A lone arginine projected from the stretch of helix at the center of the site, its long, positively charged side chain set among an aspartate, a valine and several alanines. That helix and a neighboring strand belonged to the target, a PASTA domain-containing protein from Nakamurella, and the binder was a nanobody. All structures and outcomes here were computed, so every statement about binding is a prediction and none is a measurement.

Target sequence: MSRTVVTVPDVVGAGYADARRVAVAAGLLVVGVAPDGTPVPDDSAGLVVEQDPLPGEALRAGDTLQLRVGRPPGGDREPRDPDPLTHTGHGVPTDPPAERTDPDDDPDLVPA

Starting nanobody: EVQLVESGGGLVQAGGSLRLSCVASGIPISDAVLAWYRQPPGNERDWVATIFNSLTAYADSVKGRFTVSRDNAKNTLYLQMNSLEPEDTATYYCWDPENKIWGQGTLVTVSS

Predicted structure:
Amino acid sequence: MSRTVVTVPDVVGAGYADARRVAVAAGLLVVGVAPDGTPVPDDSAGLVVEQDPLPGEALRAGDTLQLRVGRPPGGDREPRDPDPLTHTGHGVPTDPPAERTDPDDDPDLVPA
Amino acid sequence: EVQLVESGGGLVQAGGSLRLSCVASGIPISDAVLAWYRQPPGNERDWVATIFNSLTAYADSVKGRFTVSRDNAKNTLYLQMNSLEPEDTATYYCWDPENKIWGQGTLVTVSS
């Protein structure tokens, strides 16, 4: 029964994880997206750089607040998962390295 | 174990003000997302306001009249209610959504 009208909070400049916690506790659904449009994890350390709707507008409980999430502070806190591997399909590990940018392999990559 | 205990409810005339308190134990409120809900007689609980750190969100019906705040040294959440209307009559609850803990509620009655 999601009928409460929520005045959208102003969360630009806040950490995404904190903004998400407040918005979810207000009854909103939250979608965080990286600059490339892929979803970010709920505990991302990135900052909210844009929000839709804007602060002061209205959403009903159960509606979605979309937050664009920039690079995490420090930028280097989250290395990728370290999975060298195993794979194998036919044996080649992946890796490339990279530490090299091979970004985390989630389809929801967070840009570094 | 987290516990939340509300107080400060009572009878107040329309146009008046009242401040509710919610004392938390078992968790520092500086780390918690906390919310106020209210249940008007005969109705469902409705979200009122949420706070975490400097982030706050309000239901549209109370924006500009109610202010949520906290005092970390006293581990206490407050709801300052100004310009009260009879429609604000309800039992007010403190809520910790992440631990799923409700307080016992404090009744506010606003008379015309």

Numbering runs sequentially along each chain and follows no antibody scheme. At the start, the binder's D31, V33, F52 and E98 surrounded that arginine, R21. The binder's T50 and L55 also rested on the helix, while its Y58 and D60 paired backbone to backbone with the target's T7 and V5.

The first candidate was V33D/L55V. V33 in CDR1 had leaned on the target's R21, and L55 in CDR2 had covered its A14, D18, A19 and V22. Predicted binding was greatly reduced, and no reliable complex emerged. Aspartate might seem a natural partner for arginine, but both substitutions probably gave up nonpolar contact.

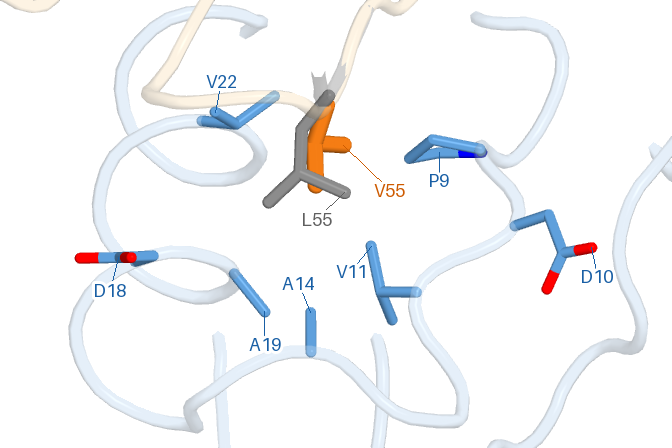
L55V, with the old side chain in gray, the new one in orange, and target residues including A14, D18, A19 and V22 in blue. In every panel, a dashed line is a polar contact in that particular model; some don't hold up in repeat predictions, and the text doesn't count them.

F52R/L55M/A59D altered CDR2, where F52 had lain across the target's D18, R21 and V22, L55 had sat beside it, and A59 had skimmed the target strand from T4 to T7. It ranked far worse than the start and could not be placed with certainty. An arginine facing R21 may have been repelled.

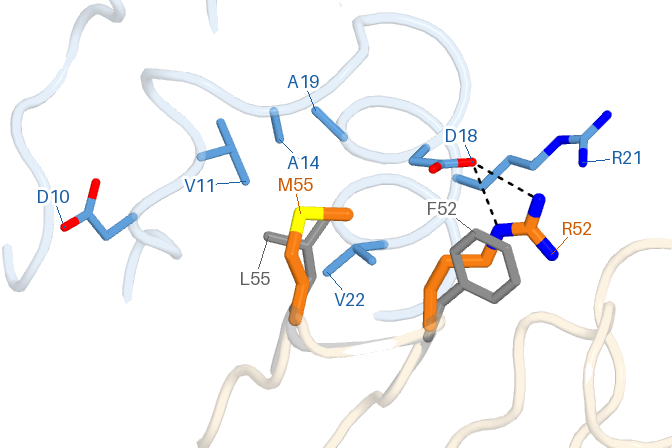
L55M and F52R beside the target's A14, D18, R21 and V22.

In F52I/A59L/E98Q, the same helix and strand contacts at 52 and 59 changed along with E98 in CDR3, which had formed a salt bridge with the target's R21. Predicted affinity decreased sharply, leaving no dependable pose. Neutral glutamine could not keep the charge pairing, though its share of the loss was unknown.

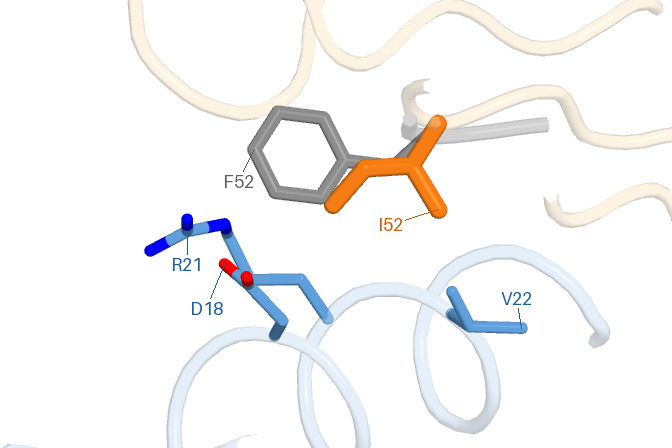
F52I with the target's D18, R21 and V22.

Y58S/A59D/P97W replaced the backbone partner of the target's T7, its lightly touching neighbor, and a CDR3 proline that had grazed the target's A25. This candidate scored far below the start, with its position unresolved. Serine could in principle make the same backbone bond, so the lost ring, the added charge or the bulk of tryptophan were likelier causes.

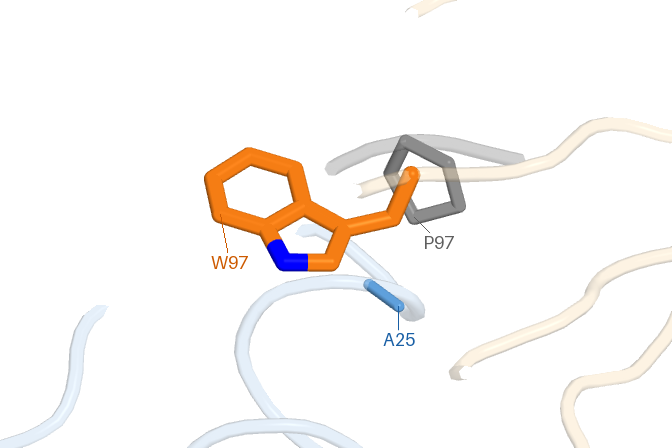
P97W next to the target's A25.

V33I/F52Y/L55F enlarged three side chains that had together covered the target from A14 to V22. By the model, it was far less likely to bind. No trustworthy contacts were available, but a closely fitted surface may not have accommodated these shapes, however conservative the chemistry looked.

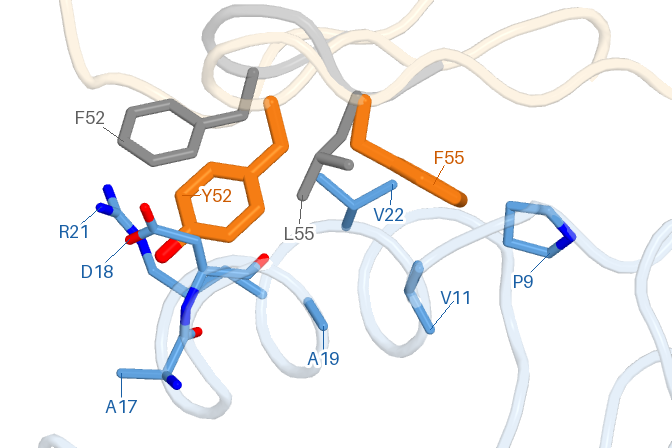
L55F and F52Y near the target's V11, D18, R21 and V22.

A32Y/E98W put large aromatic residues where A32 had brushed the target's R21 and E98 had paired with its charge. Predicted binding was much reduced, and the binder found no settled position. Aromatic rings can stack against arginine, but here they apparently did not make up for the salt bridge.

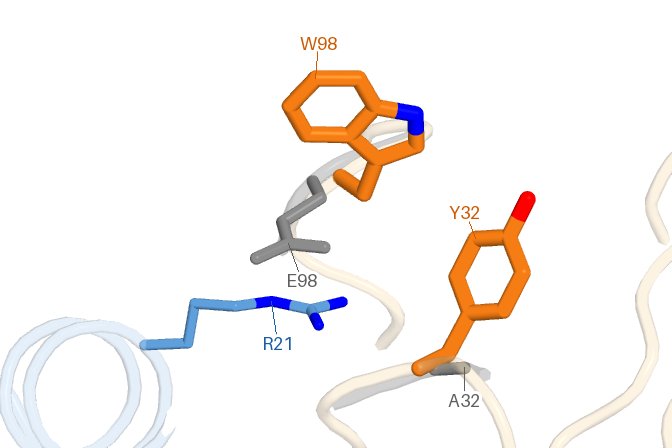
E98W and A32Y around the target's R21.

Next, A32R/F52V changed that same alanine and the phenylalanine spanning the target's D18, R21 and V22. It ranked worse than the start. R32 only grazed R21, and V52 kept D18 and V22 but lost R21, probably because valine was too short. New hydrogen bonds from the binder's Y37 and D46 to the target's A25 backbone and T4 did not compensate, nor did contact between the binder's T50 and A25.

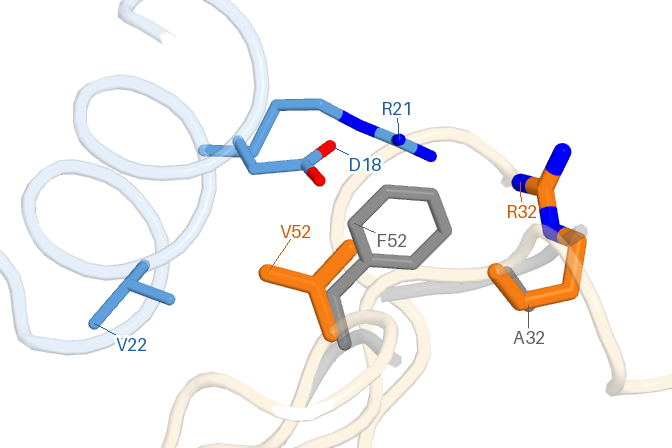
F52V and A32R with the target's D18, R21 and V22.

N53D/A57R involved two CDR2 residues: N53 had lightly touched the target's D18, and A57 had rested on its P9. Predicted affinity decreased steeply, without a credible complex. Aspartate may have been repelled by D18, or arginine may have overfilled the space at P9.

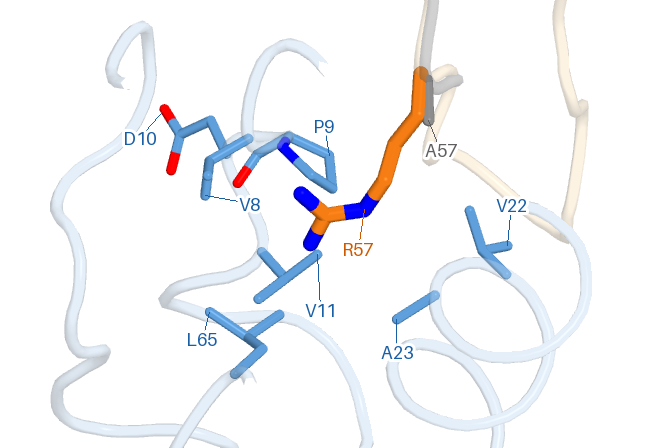
A57R among the target's V8, P9, D10 and V11.

With V33E/Y58L/A59H, the valine against the target's R21 changed together with two residues running along the strand at the target's T7. The candidate scored far below the start and had no reliable placement. As with V33D, an acid near R21 brought no evident benefit, though neither was tested alone.

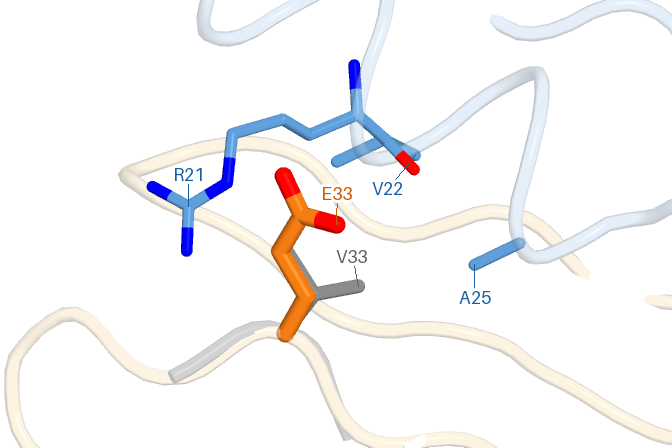
V33E facing the target's R21, V22 and A25.

D31G/E98D altered both polar partners of the target's R21, one a backbone hydrogen bond and the other the salt bridge. It ranked far worse, and its pose was uncertain. Aspartate kept the charge but may have lacked the reach, while glycine may have loosened CDR1.

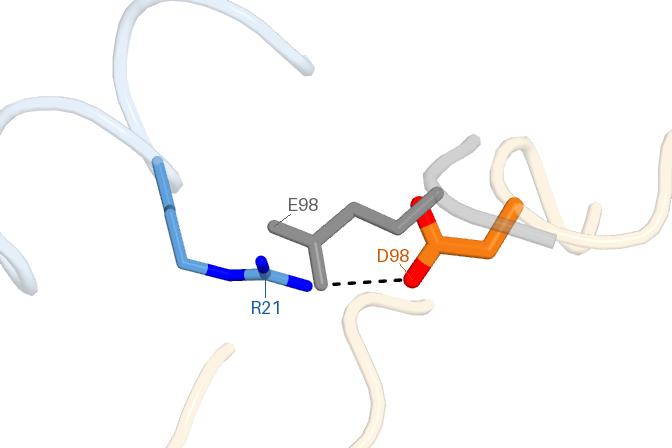
E98D and the target's R21.

T50A/N53S shortened two CDR2 residues, T50 against the target's V22 and N53 at the edge of its D18. Predicted binding was improved, and this became the running best. A50 only brushed V22 and A25, S53 made no lasting contact, and the binder's framework W47 gained a hydrogen bond to the A25 backbone. The smaller side chains perhaps let the binder settle differently, but neither could be credited separately.

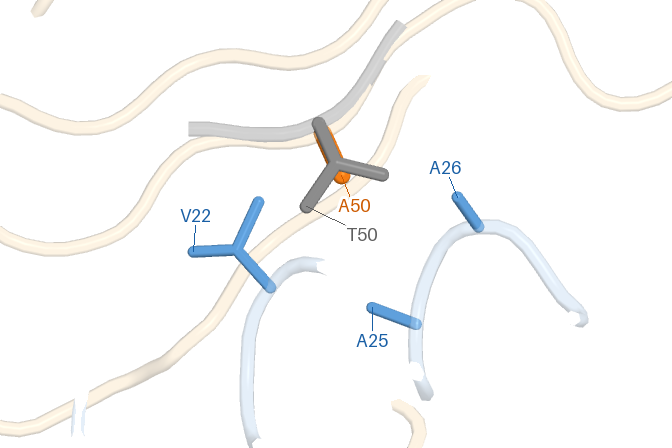
T50A near the target's V22, A25 and A26.

On that background came L55F/A57E/Y58M. L55 had nestled among the target's V11, A14, D18, A19 and V22, A57 had met P9, and Y58 had bonded to T7. The model made this candidate far less likely to bind than the running best and gave it no firm pose. Crowding at 55 or 57 was plausible, since earlier candidates enlarging either had also fared badly.

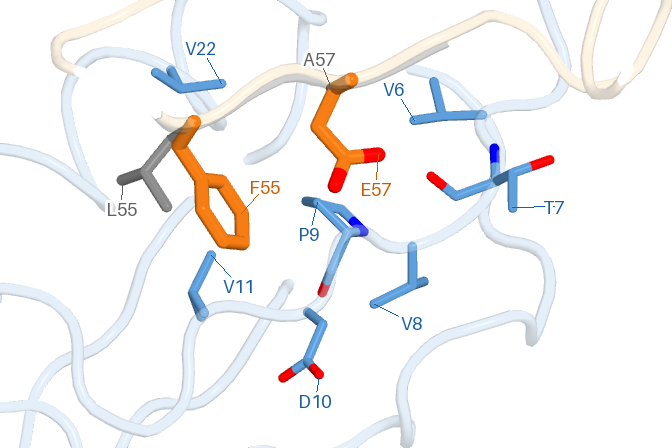
L55F and A57E beside the target's P9, D10, V11 and V22.

P28T/A50T/E98D replaced a CDR1 proline with no regular contact, restored threonine where A50 had skimmed the target's V22 and A25, and shortened the partner of R21. Predicted binding was greatly reduced, with no dependable structure. Threonine had been tolerated at the start, so suspicion fell more on E98D or the lost proline.

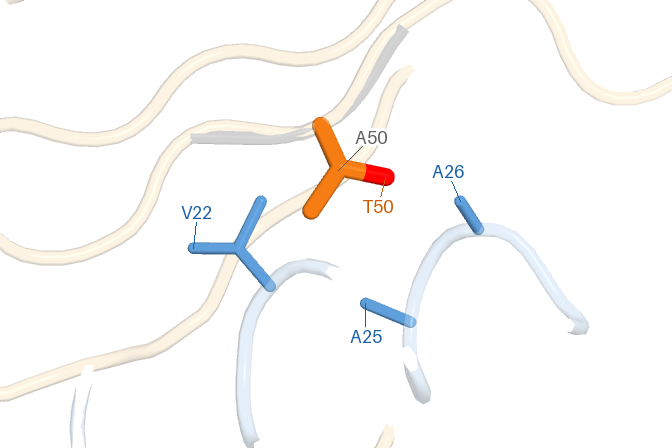
A50T with the target's V22, A25 and A26.

V33L/F52L introduced two leucines. In the running best, V33 had only grazed the target's R21, V22 and A25, while F52 had pressed on D18 and R21. Predicted affinity increased, and both substitutions were carried forward. L33 now lay firmly against R21, V22 and A25, and L52 reached V22 as well as D18 and R21, although the binder's D31 lost its hydrogen bond to R21. Leucine, longer than valine and more adaptable than a ring, probably fitted the helix more closely.

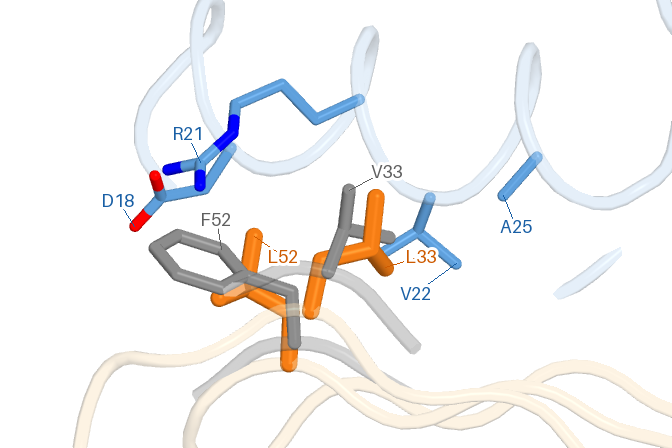
F52L and V33L against the target's D18, R21, V22 and A25.

A32L/A50T/P97E followed, at a stage when A32 and P97 had no persistent contact and A50 just reached the target's A25. It scored above the running best and replaced it. T50 regained V22 as L33 let go of it, and the binder's K63 gained a hydrogen bond to the backbone of the target's G56. L32 and E97 made no steady contact, leaving any contribution from them unexplained. Position 50 had now changed in both directions in improved candidates, so its effect probably depended on its neighbors.

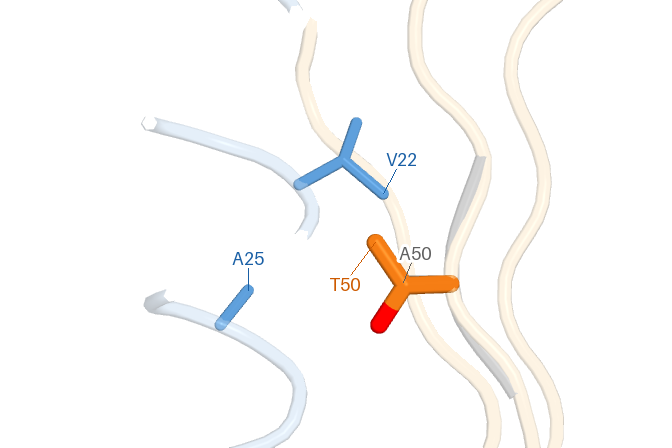
A50T beside the target's V22 and A25.

In L33I/T56N/K100F, the old L33 had rested on the target's R21 and A25, T56 had brushed P9 and V22, and K100 had made no stable contact. It ranked far worse than the running best. The binder adopted a different pose, with I33 faintly touching the target's L47 and neither N56 nor F100 engaged. Isoleucine, which branches nearer the backbone, may have fitted poorly, as it had also appeared in an earlier losing candidate.

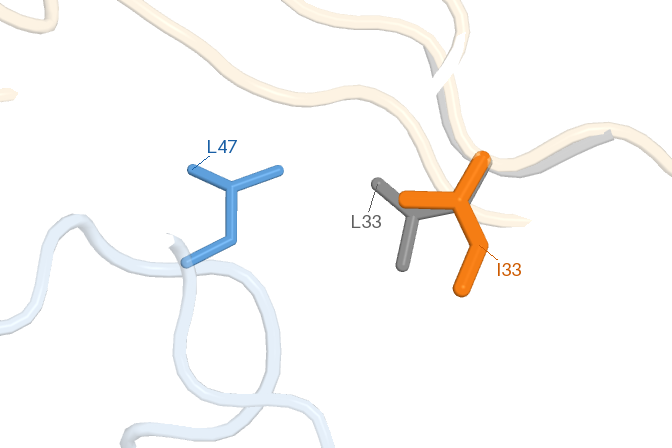
L33I and the target's L47.

The best design overall was therefore A32L/V33L/F52L/N53S/P97E, with position 50 back at threonine. It ranked far better than the start, and its interface was predicted with confidence.

Final sequence: EVQLVESGGGLVQAGGSLRLSCVASGIPISDLLLAWYRQPPGNERDWVATILSSLTAYADSVKGRFTVSRDNAKNTLYLQMNSLEPEDTATYYCWDEENKIWGQGTLVTVSS

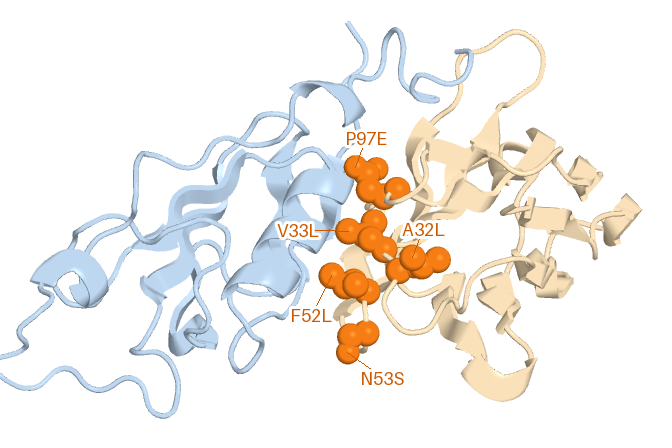
The final complex, with the target in pale blue, the binder in pale orange and the side chains that differ from the start as orange spheres.

The predictions favored a closely fitted aliphatic surface over the target's helix. The binder's L33 and L52 flanked R21, L55 filled the patch between V11 and V22, and T50 met V22, while glutamate at 98 supplied the salt bridge to R21. Alongside, they favored a small A57 against the target's P9, W47 against its V6 and A26, backbone pairing of Y58 and D60 with its T7 and V5, and K63 reaching its T7 and G56.

They disfavored candidates with an acid or isoleucine at binder position 33, any tested replacement but leucine at 52, changes at 55, 58 or 59, long charged residues at 57, or a shorter or neutral residue at 98. Because substitutions always came in groups, these were patterns across candidates, and no single effect was isolated.